A binder to this site on a Solirubrobacter response regulator receiver domain-containing protein had to handle mixed chemistry: a helix bearing both arginines and small hydrophobic side chains, a strand presenting histidine and phenylalanine, and an acidic loop. All structures and binding effects described here were predicted by a model, and experiments might show something different.

Target sequence: MPELPSALVVDDDPVSLMLLSAWATGAGLKPATATDGLQAHRILLSGLKPAVIVTDIEMPKLDGHALIKRVRENVALSTIPVIVVSSQPPEDEHEADHWFGKGDSARVTSVLRAVAAAAG

Starting nanobody (VHH): QVQLVESGGGLVQAGGSLRLSCAASRSISKNYVMGWYRQAPGKQRELVADIYPEDVTNYADSVKGRFTIARDNAKNTAYLQMNSLKPEDTAVYYCNARDVLSFREKLWGQGTQVTVSS

Co-folded model of the target and the binder:
Amino acid sequence: MPELPSALVVDDDPVSLMLLSAWATGAGLKPATATDGLQAHRILLSGLKPAVIVTDIEMPKLDGHALIKRVRENVALSTIPVIVVSSQPPEDEHEADHWFGKGDSARVTSVLRAVAAAAG
Amino acid sequence: QVQLVESGGGLVQAGGSLRLSCAASRSISKNYVMGWYRQAPGKQRELVADIYPEDVTNYADSVKGRFTIARDNAKNTAYLQMNSLKPEDTAVYYCNARDVLSFREKLWGQGTQVTVSS
């Protein structure tokens, strides 16, 4: 009866946000959603402690790289696994734990299930 | 600390087969991604294949249909079956393992040479 672990899902495209949320739910995580990096950062500062962050890169206000930087610089958040799901290829220097394409549901859900199991 | 030991490399004629093994010193089956990278002289190290939890596999385009990655979680070992080898496959092959929950702890083997002669 424990509460499901949370996934913070961040994407400014509503179709992508719905899809990523469904993948998180299917993996046994409770999605919390944000439409840009600034909203995501505010949710993290409000006390949500997600088991994983799933984020796009190209977003208004605060992009995914800037969001990840803030997560890594905050000791309380710095070890949260971060998955980038983006149409852009991985950049040479990034601080995400995983970087996948938008169509790579198999690897994304494999990682999400592993996270859910470790948190439970 | 998990240590990785590769074996199975060698010299083989074009069209031949080799099977690489990578044994881990402790159990890593549930949360690790295991994979094979290769590096030819003067080139950058490139991903060949990796295997994610629940045996989700991923292959470089250049090896699809010829190479198969698998793992045996009871033996803490990943395998790369390499068929229809080409001279272009000549490289040092490195085993890699990383915890899916913490990307920063990457483990590398020492490498095994694969040489494919014409």

Residues were numbered sequentially along each chain, not by an antibody scheme. At the start, the binder's CDR2 lay mainly against the target helix around Arg107, while CDR3 reached from target Asp97 and His98 to Val115 and Ala118. Each round was made from the baseline, the best design up to that point.

Round 1 made R98K + F103S in CDR3. Binder Arg98 had only grazed target Asp97 and His98, and Phe103 had rested against Asp97. The pair ranked better and became the baseline. Lys98 remained marginal, while Ser103 formed hydrogen bonds involving the backbone with target Asp97, and another with His98. Those bonds may have accounted for the gain, although neither substitution was tested alone.

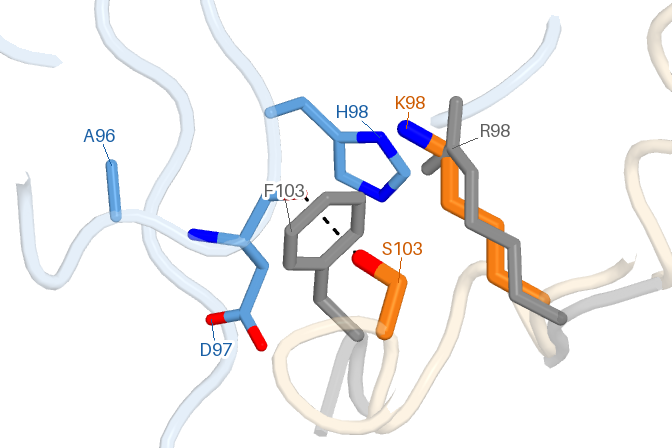
F103S and R98K beside target Ala96, Asp97 and His98, with old side chains in gray, new ones in orange and target residues in blue. The close-ups each come from a single predicted structure, whose polar contacts are dashed; some don't hold up in repeat predictions, and the text doesn't count them.

Round 2 tried L101W + R104K. Binder Leu101 had touched target Val115 and Ala118, while Arg104 had lain against the like-charged target Arg72 and made a backbone hydrogen bond to Asp97. The predicted loss was large. Trp101 kept the leucine's partners, but Lys104 contacted only target Thr79. Binder Val100 also lost target Val111, and Ser103 lost its bond to His98. Either the bulky indole or the shorter lysine may have displaced CDR3.

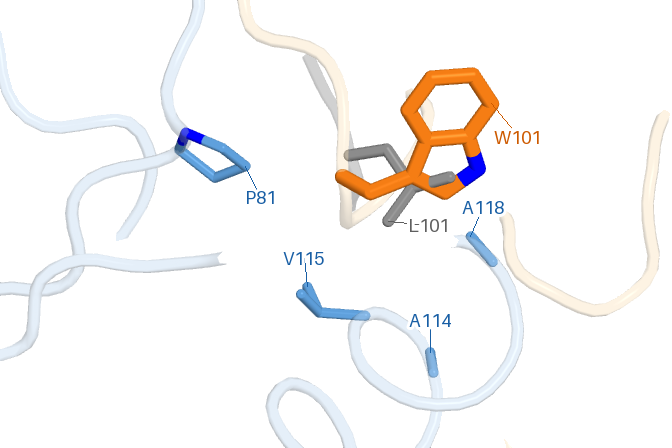
L101W with target Pro81, Ala114, Val115 and Ala118.

In round 3, V100R + R104E changed the same arginine along with binder Val100, which had contacted target His98 and Val111 and hydrogen-bonded to His98 through its backbone. The variant scored far below the baseline. It could not be placed reliably on the target, so no new contacts could be read. Putting a long, charged side chain where a small hydrophobic one had sat was one plausible cause.

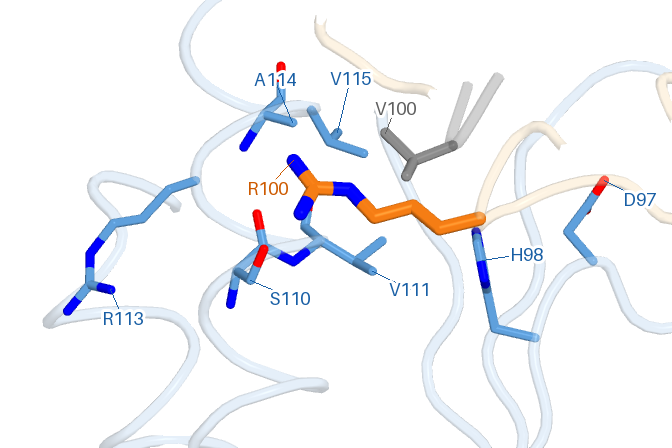
V100R laid onto the earlier design's pose, near target Asp97, His98, Val111 and Ala114.

Round 4 combined Y52F + K98G. Binder Tyr52, in CDR2, had nestled against target Phe100, Arg107 and Val111, while Lys98 had brushed Asp97. The combination was expected to help and was carried forward. Phe52 retained those partners and added target His98, and Gly98 made no lasting contact. Binder Leu101 gained target Ala114, although Val100 stopped packing against His98 and Ser103 lost its bond to it. Removing the hydroxyl may have suited this largely nonpolar patch, or glycine may have let CDR3 settle differently.

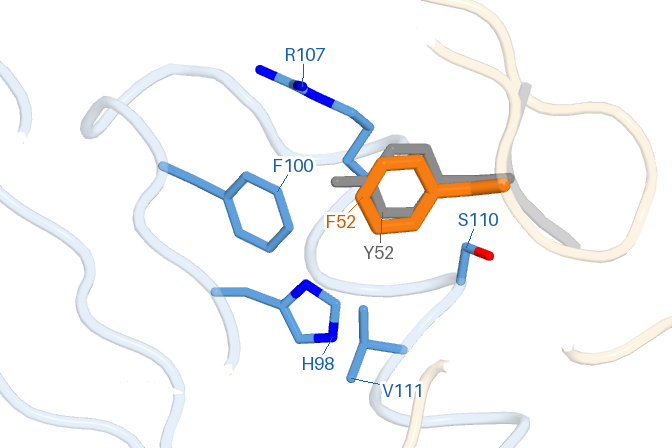
Y52F among target His98, Phe100, Arg107, Ser110 and Val111.

Round 5 tested S103Y alone, at a point when binder Ser103 held only a backbone hydrogen bond to target Asp97. The variant was predicted to bind more tightly and became the baseline. Tyr103 kept the bond and lay against target Asp97 and His98, suggesting that the ring added useful contact surface without disturbing the main chain.

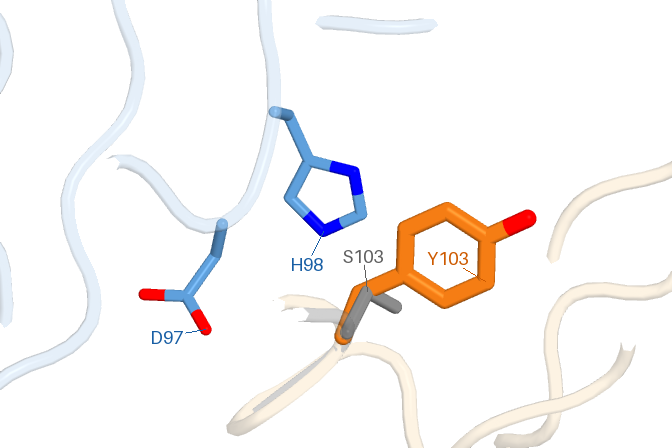
S103Y next to target Asp97 and His98.

Round 6 made F52V, replacing the binder ring that touched target His98, Phe100, Arg107 and Val111. It ranked far worse. Val52 reached only Arg107, and in CDR3, Leu101 lost target Ala114 and Arg104 lost a hydrogen bond to the backbone of target Ser78. Valine was probably too short to bridge the strand and the helix.

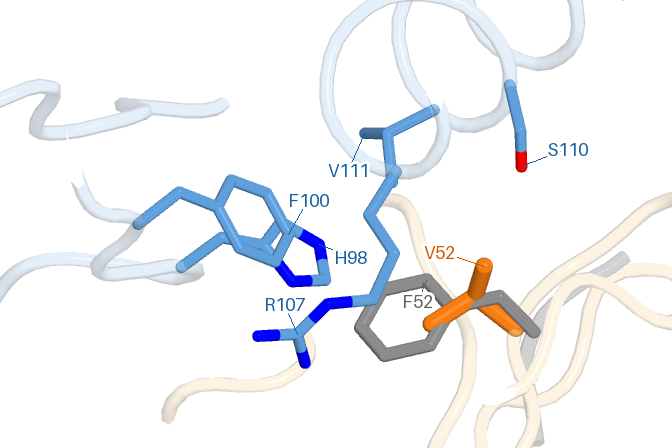
F52V with target His98, Phe100, Arg107, Ser110 and Val111.

Round 7 introduced P53H + N58E in CDR2. Binder Pro53 had made a backbone hydrogen bond to target Ser110, and Asn58 had leaned on Arg107. These substitutions were expected to hurt badly. Both contacts survived, but Glu58 now sat close to target Asp104. Repulsion between the carboxylates, loss of proline's restraint on the loop, or both could have been responsible.

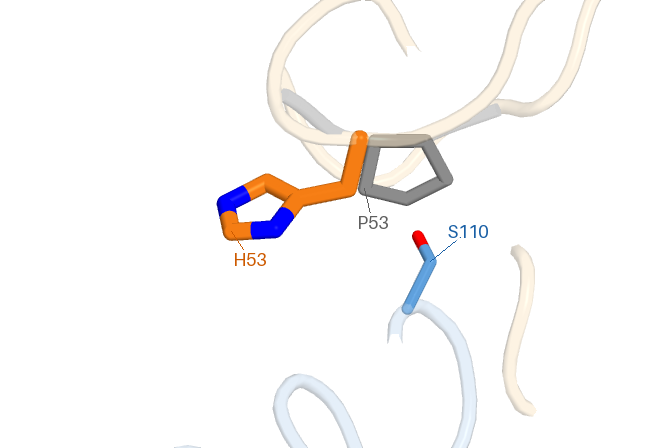
P53H beside target Ser110.

In round 8, F52W enlarged the binder ring facing target His98, Phe100, Arg107 and Val111. The design scored far below the baseline. Trp52 kept all these partners and binder Val100 regained its packing against His98, but Val56 lost target Arg107, Leu101 lost Ala114, and Arg104 lost a salt bridge to Asp97. The indole seemed to fit only at the expense of contacts in both loops.

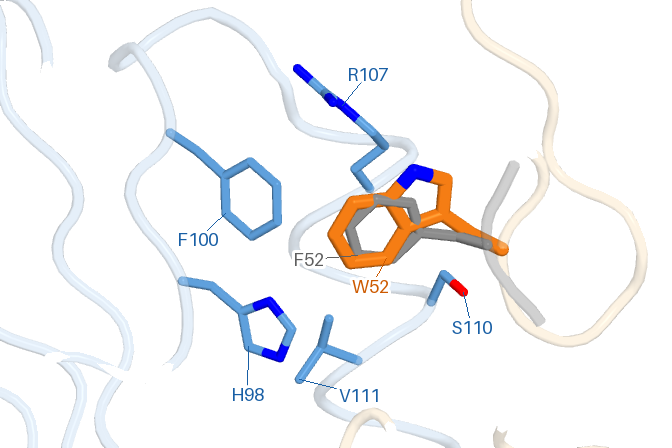
F52W among target His98, Phe100, Arg107, Ser110 and Val111.

Round 9, F52Y + Y103F, moved a hydroxyl between two binder rings. Phe52 had spanned the target's strand and helix, and Tyr103 had covered target Asp97 and His98. The ranking was essentially unchanged, and the baseline stayed. Tyr52 added a hydrogen bond to target His98, Phe103 reproduced the tyrosine's contacts, and Leu101 lost target Ala114. Either ring appeared acceptable at either position, though opposing effects could have cancelled.

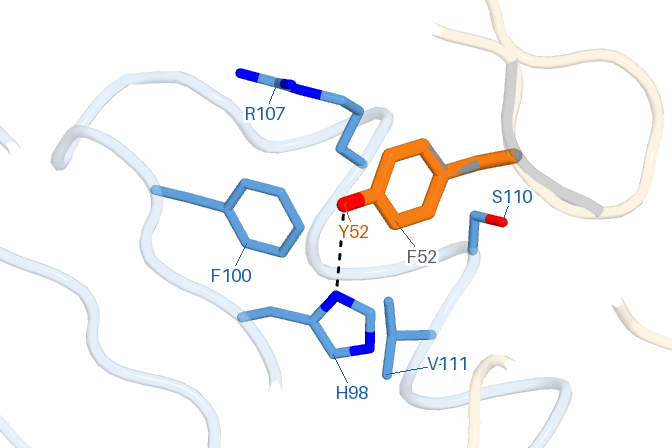
F52Y with target His98, Phe100, Arg107, Ser110 and Val111.

Round 10 applied V56N + L101F. Along the target helix, binder Val56 had touched Ala106, Arg107 and Ser110, and Leu101 had touched Ala114 and Val115. The result was a predicted loss. Asn56 bonded to the backbone of target Ala106 but left Arg107. Phe101 additionally reached target Pro81 and Ala118, while binder Arg104 lost its bond to Ser78. The added contacts apparently did not repay those given up.

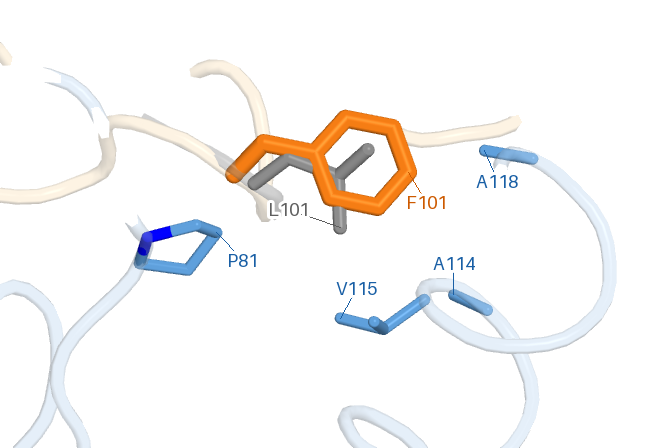
L101F near target Pro81, Ala114, Val115 and Ala118.

Round 11 made Y103L + R104Q. Binder Tyr103 had rested on target Asp97 and His98. Binder Arg104 had lain against target Arg72, bonded to the Ser78 backbone, and held Asp97 through both a salt bridge and a backbone hydrogen bond. The variant was predicted to bind much more weakly. Leu103 preserved the tyrosine's contacts, whereas Gln104 merely skimmed target Arg72, Glu95, Ala96 and Asp97. That pointed to the lost arginine network, without excluding a cost from losing the ring.

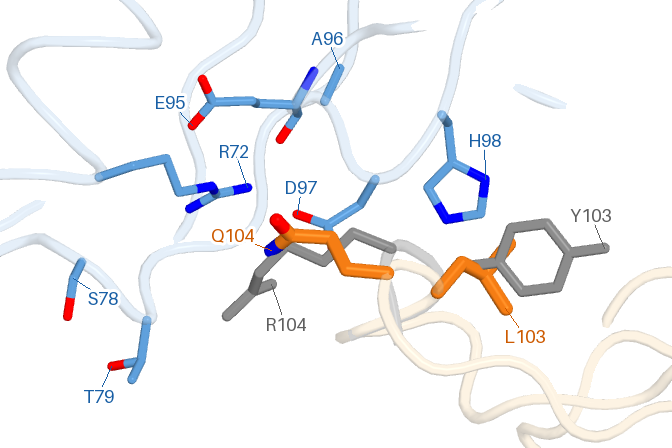
R104Q and Y103L with target Arg72, Ser78, Thr79 and Glu95 through His98.

Round 12 used R104T alone, removing the binder side chain that linked target Ser78 and Asp97. It ranked worse. Thr104 still touched Asp97 and kept the backbone hydrogen bond, but the salt bridge and the Ser78 bond were gone. A short, neutral side chain presumably could not replace the reach and charge of arginine.

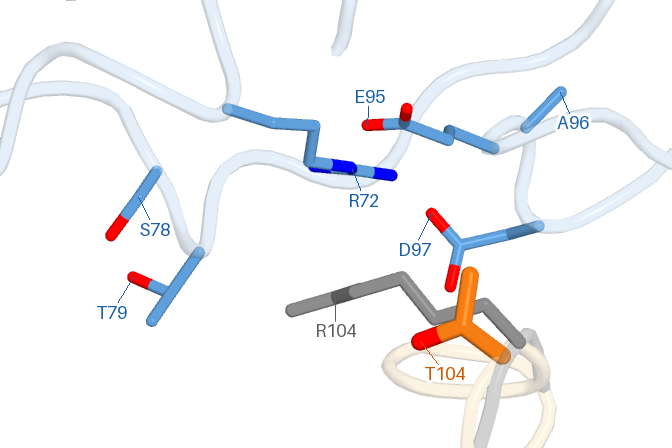
R104T near target Arg72, Ser78, Thr79 and Asp97.

In round 13, R104E reversed the charge of binder Arg104, which had sat near both the positive Arg72 and the negative Asp97 of the target. The substitution was expected to hurt. Glu104 formed a salt bridge with Arg72 and kept the backbone bond to Asp97, but it brought a like charge next to that aspartate and lost Ser78. Pairing with Asp97 and Ser78 seemed worth more than relieving the repulsion from Arg72.

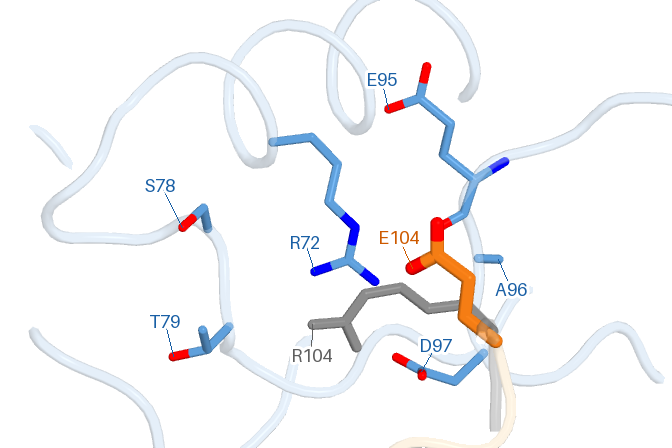
R104E with target Arg72, Ser78, Glu95 and Asp97.

Round 14 tested P53S at the binder proline whose backbone bonded to target Ser110. This scored below the baseline. Ser53 had no persistent contact, and the neighbouring Glu54 lost its salt bridge to target Arg113. Proline probably helped hold CDR2 in a shape that presented both groups to the helix.

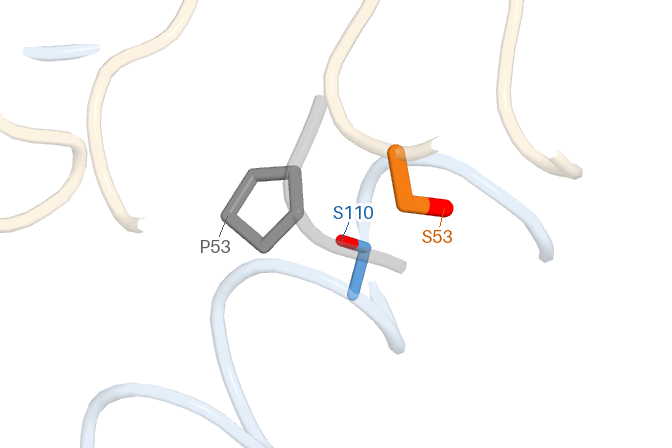
P53S beside target Ser110.

Round 15 combined E54I + L101N. Binder Glu54 had paired with target Arg113, and Leu101 had covered Ala114 and Val115. A large predicted loss followed, and the model found no dependable arrangement of the complex. Removing a salt bridge and placing an amide against a hydrophobic patch could each have contributed, but their shares were unknown.

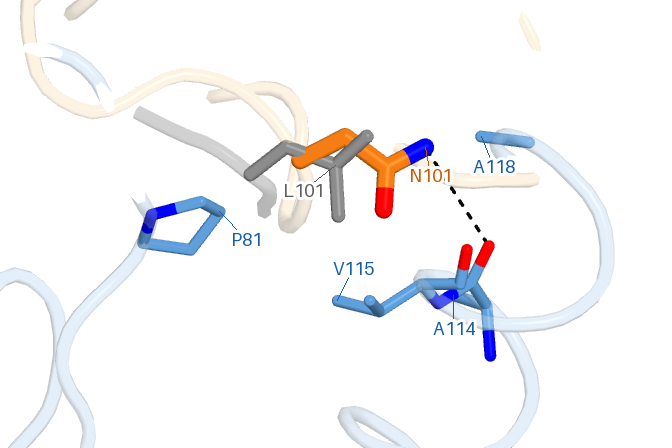
L101N with target Pro81, Ala114, Val115 and Ala118.

Round 16, F52I + Y103V, exchanged two binder rings for branched aliphatic side chains. Phe52 had contacted target His98, Phe100, Arg107 and Val111, and Tyr103 had contacted Asp97 and His98. The pair ranked far worse. Val103 kept its partners, but Ile52 touched only target Arg107 and Ser110. Binder Val56 lost Ser110, and Arg104 lost its hydrogen bond to target Ser78 and its backbone bond to Asp97. As with valine in round 6, the side chain at position 52 appeared unable to reach the strand, though the second substitution may also have mattered.

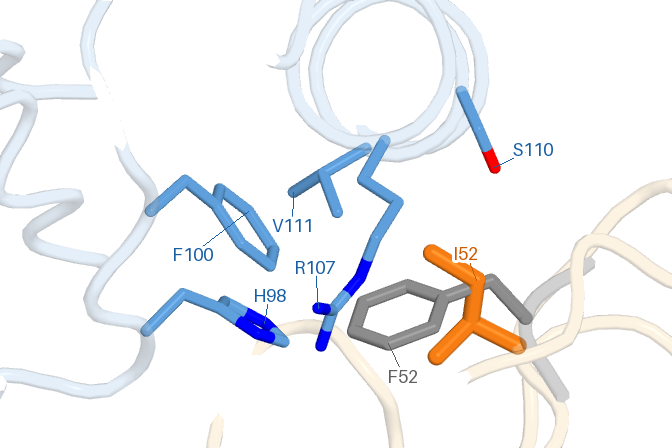
F52I among target His98, Phe100, Arg107, Ser110 and Val111.

The best design overall was the baseline set in round 5, which differed from the start by Y52F + R98G + F103Y. It ranked far better than the starting nanobody, and its interface was predicted with confidence.

Final sequence: QVQLVESGGGLVQAGGSLRLSCAASRSISKNYVMGWYRQAPGKQRELVADIFPEDVTNYADSVKGRFTIARDNAKNTAYLQMNSLKPEDTAVYYCNAGDVLSYREKLWGQGTQVTVSS

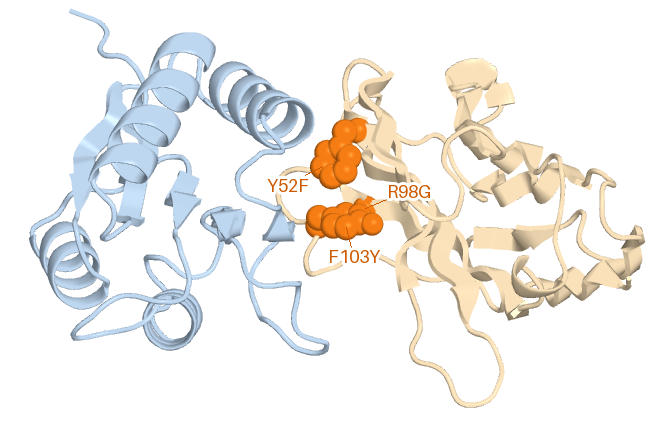
The whole final complex, with the target in pale blue, the binder in pale orange and the side chains that differ from the start as orange spheres.

In CDR2, the predictions favored a single six-membered ring at binder position 52, phenylalanine or probably tyrosine, lying across target His98, Phe100, Arg107 and Val111. They also favored Pro53, with its backbone bonded to target Ser110. In the best design, binder Asp50 and Glu54 paired with target Arg107 and Arg113, while Val56 and Asn58 rested on the helix, although none of these four was tested alone.

In CDR3, the predictions favored arginine at 104 to engage target Asp97 and Ser78, despite the nearby Arg72, and tyrosine over serine at 103, with phenylalanine a likely alternative. Paired substitutions suggested keeping modest hydrophobic side chains at binder positions 100 and 101, against target Val111, Ala114 and Val115, while binder position 98 needed no target contact. The choices to avoid were an aliphatic side chain or tryptophan at 52, loss of the proline at 53, and a neutral or acidic residue at 104. Less certainly, they included an acid at 58, a charge at 100, and a bulky or polar residue at 101.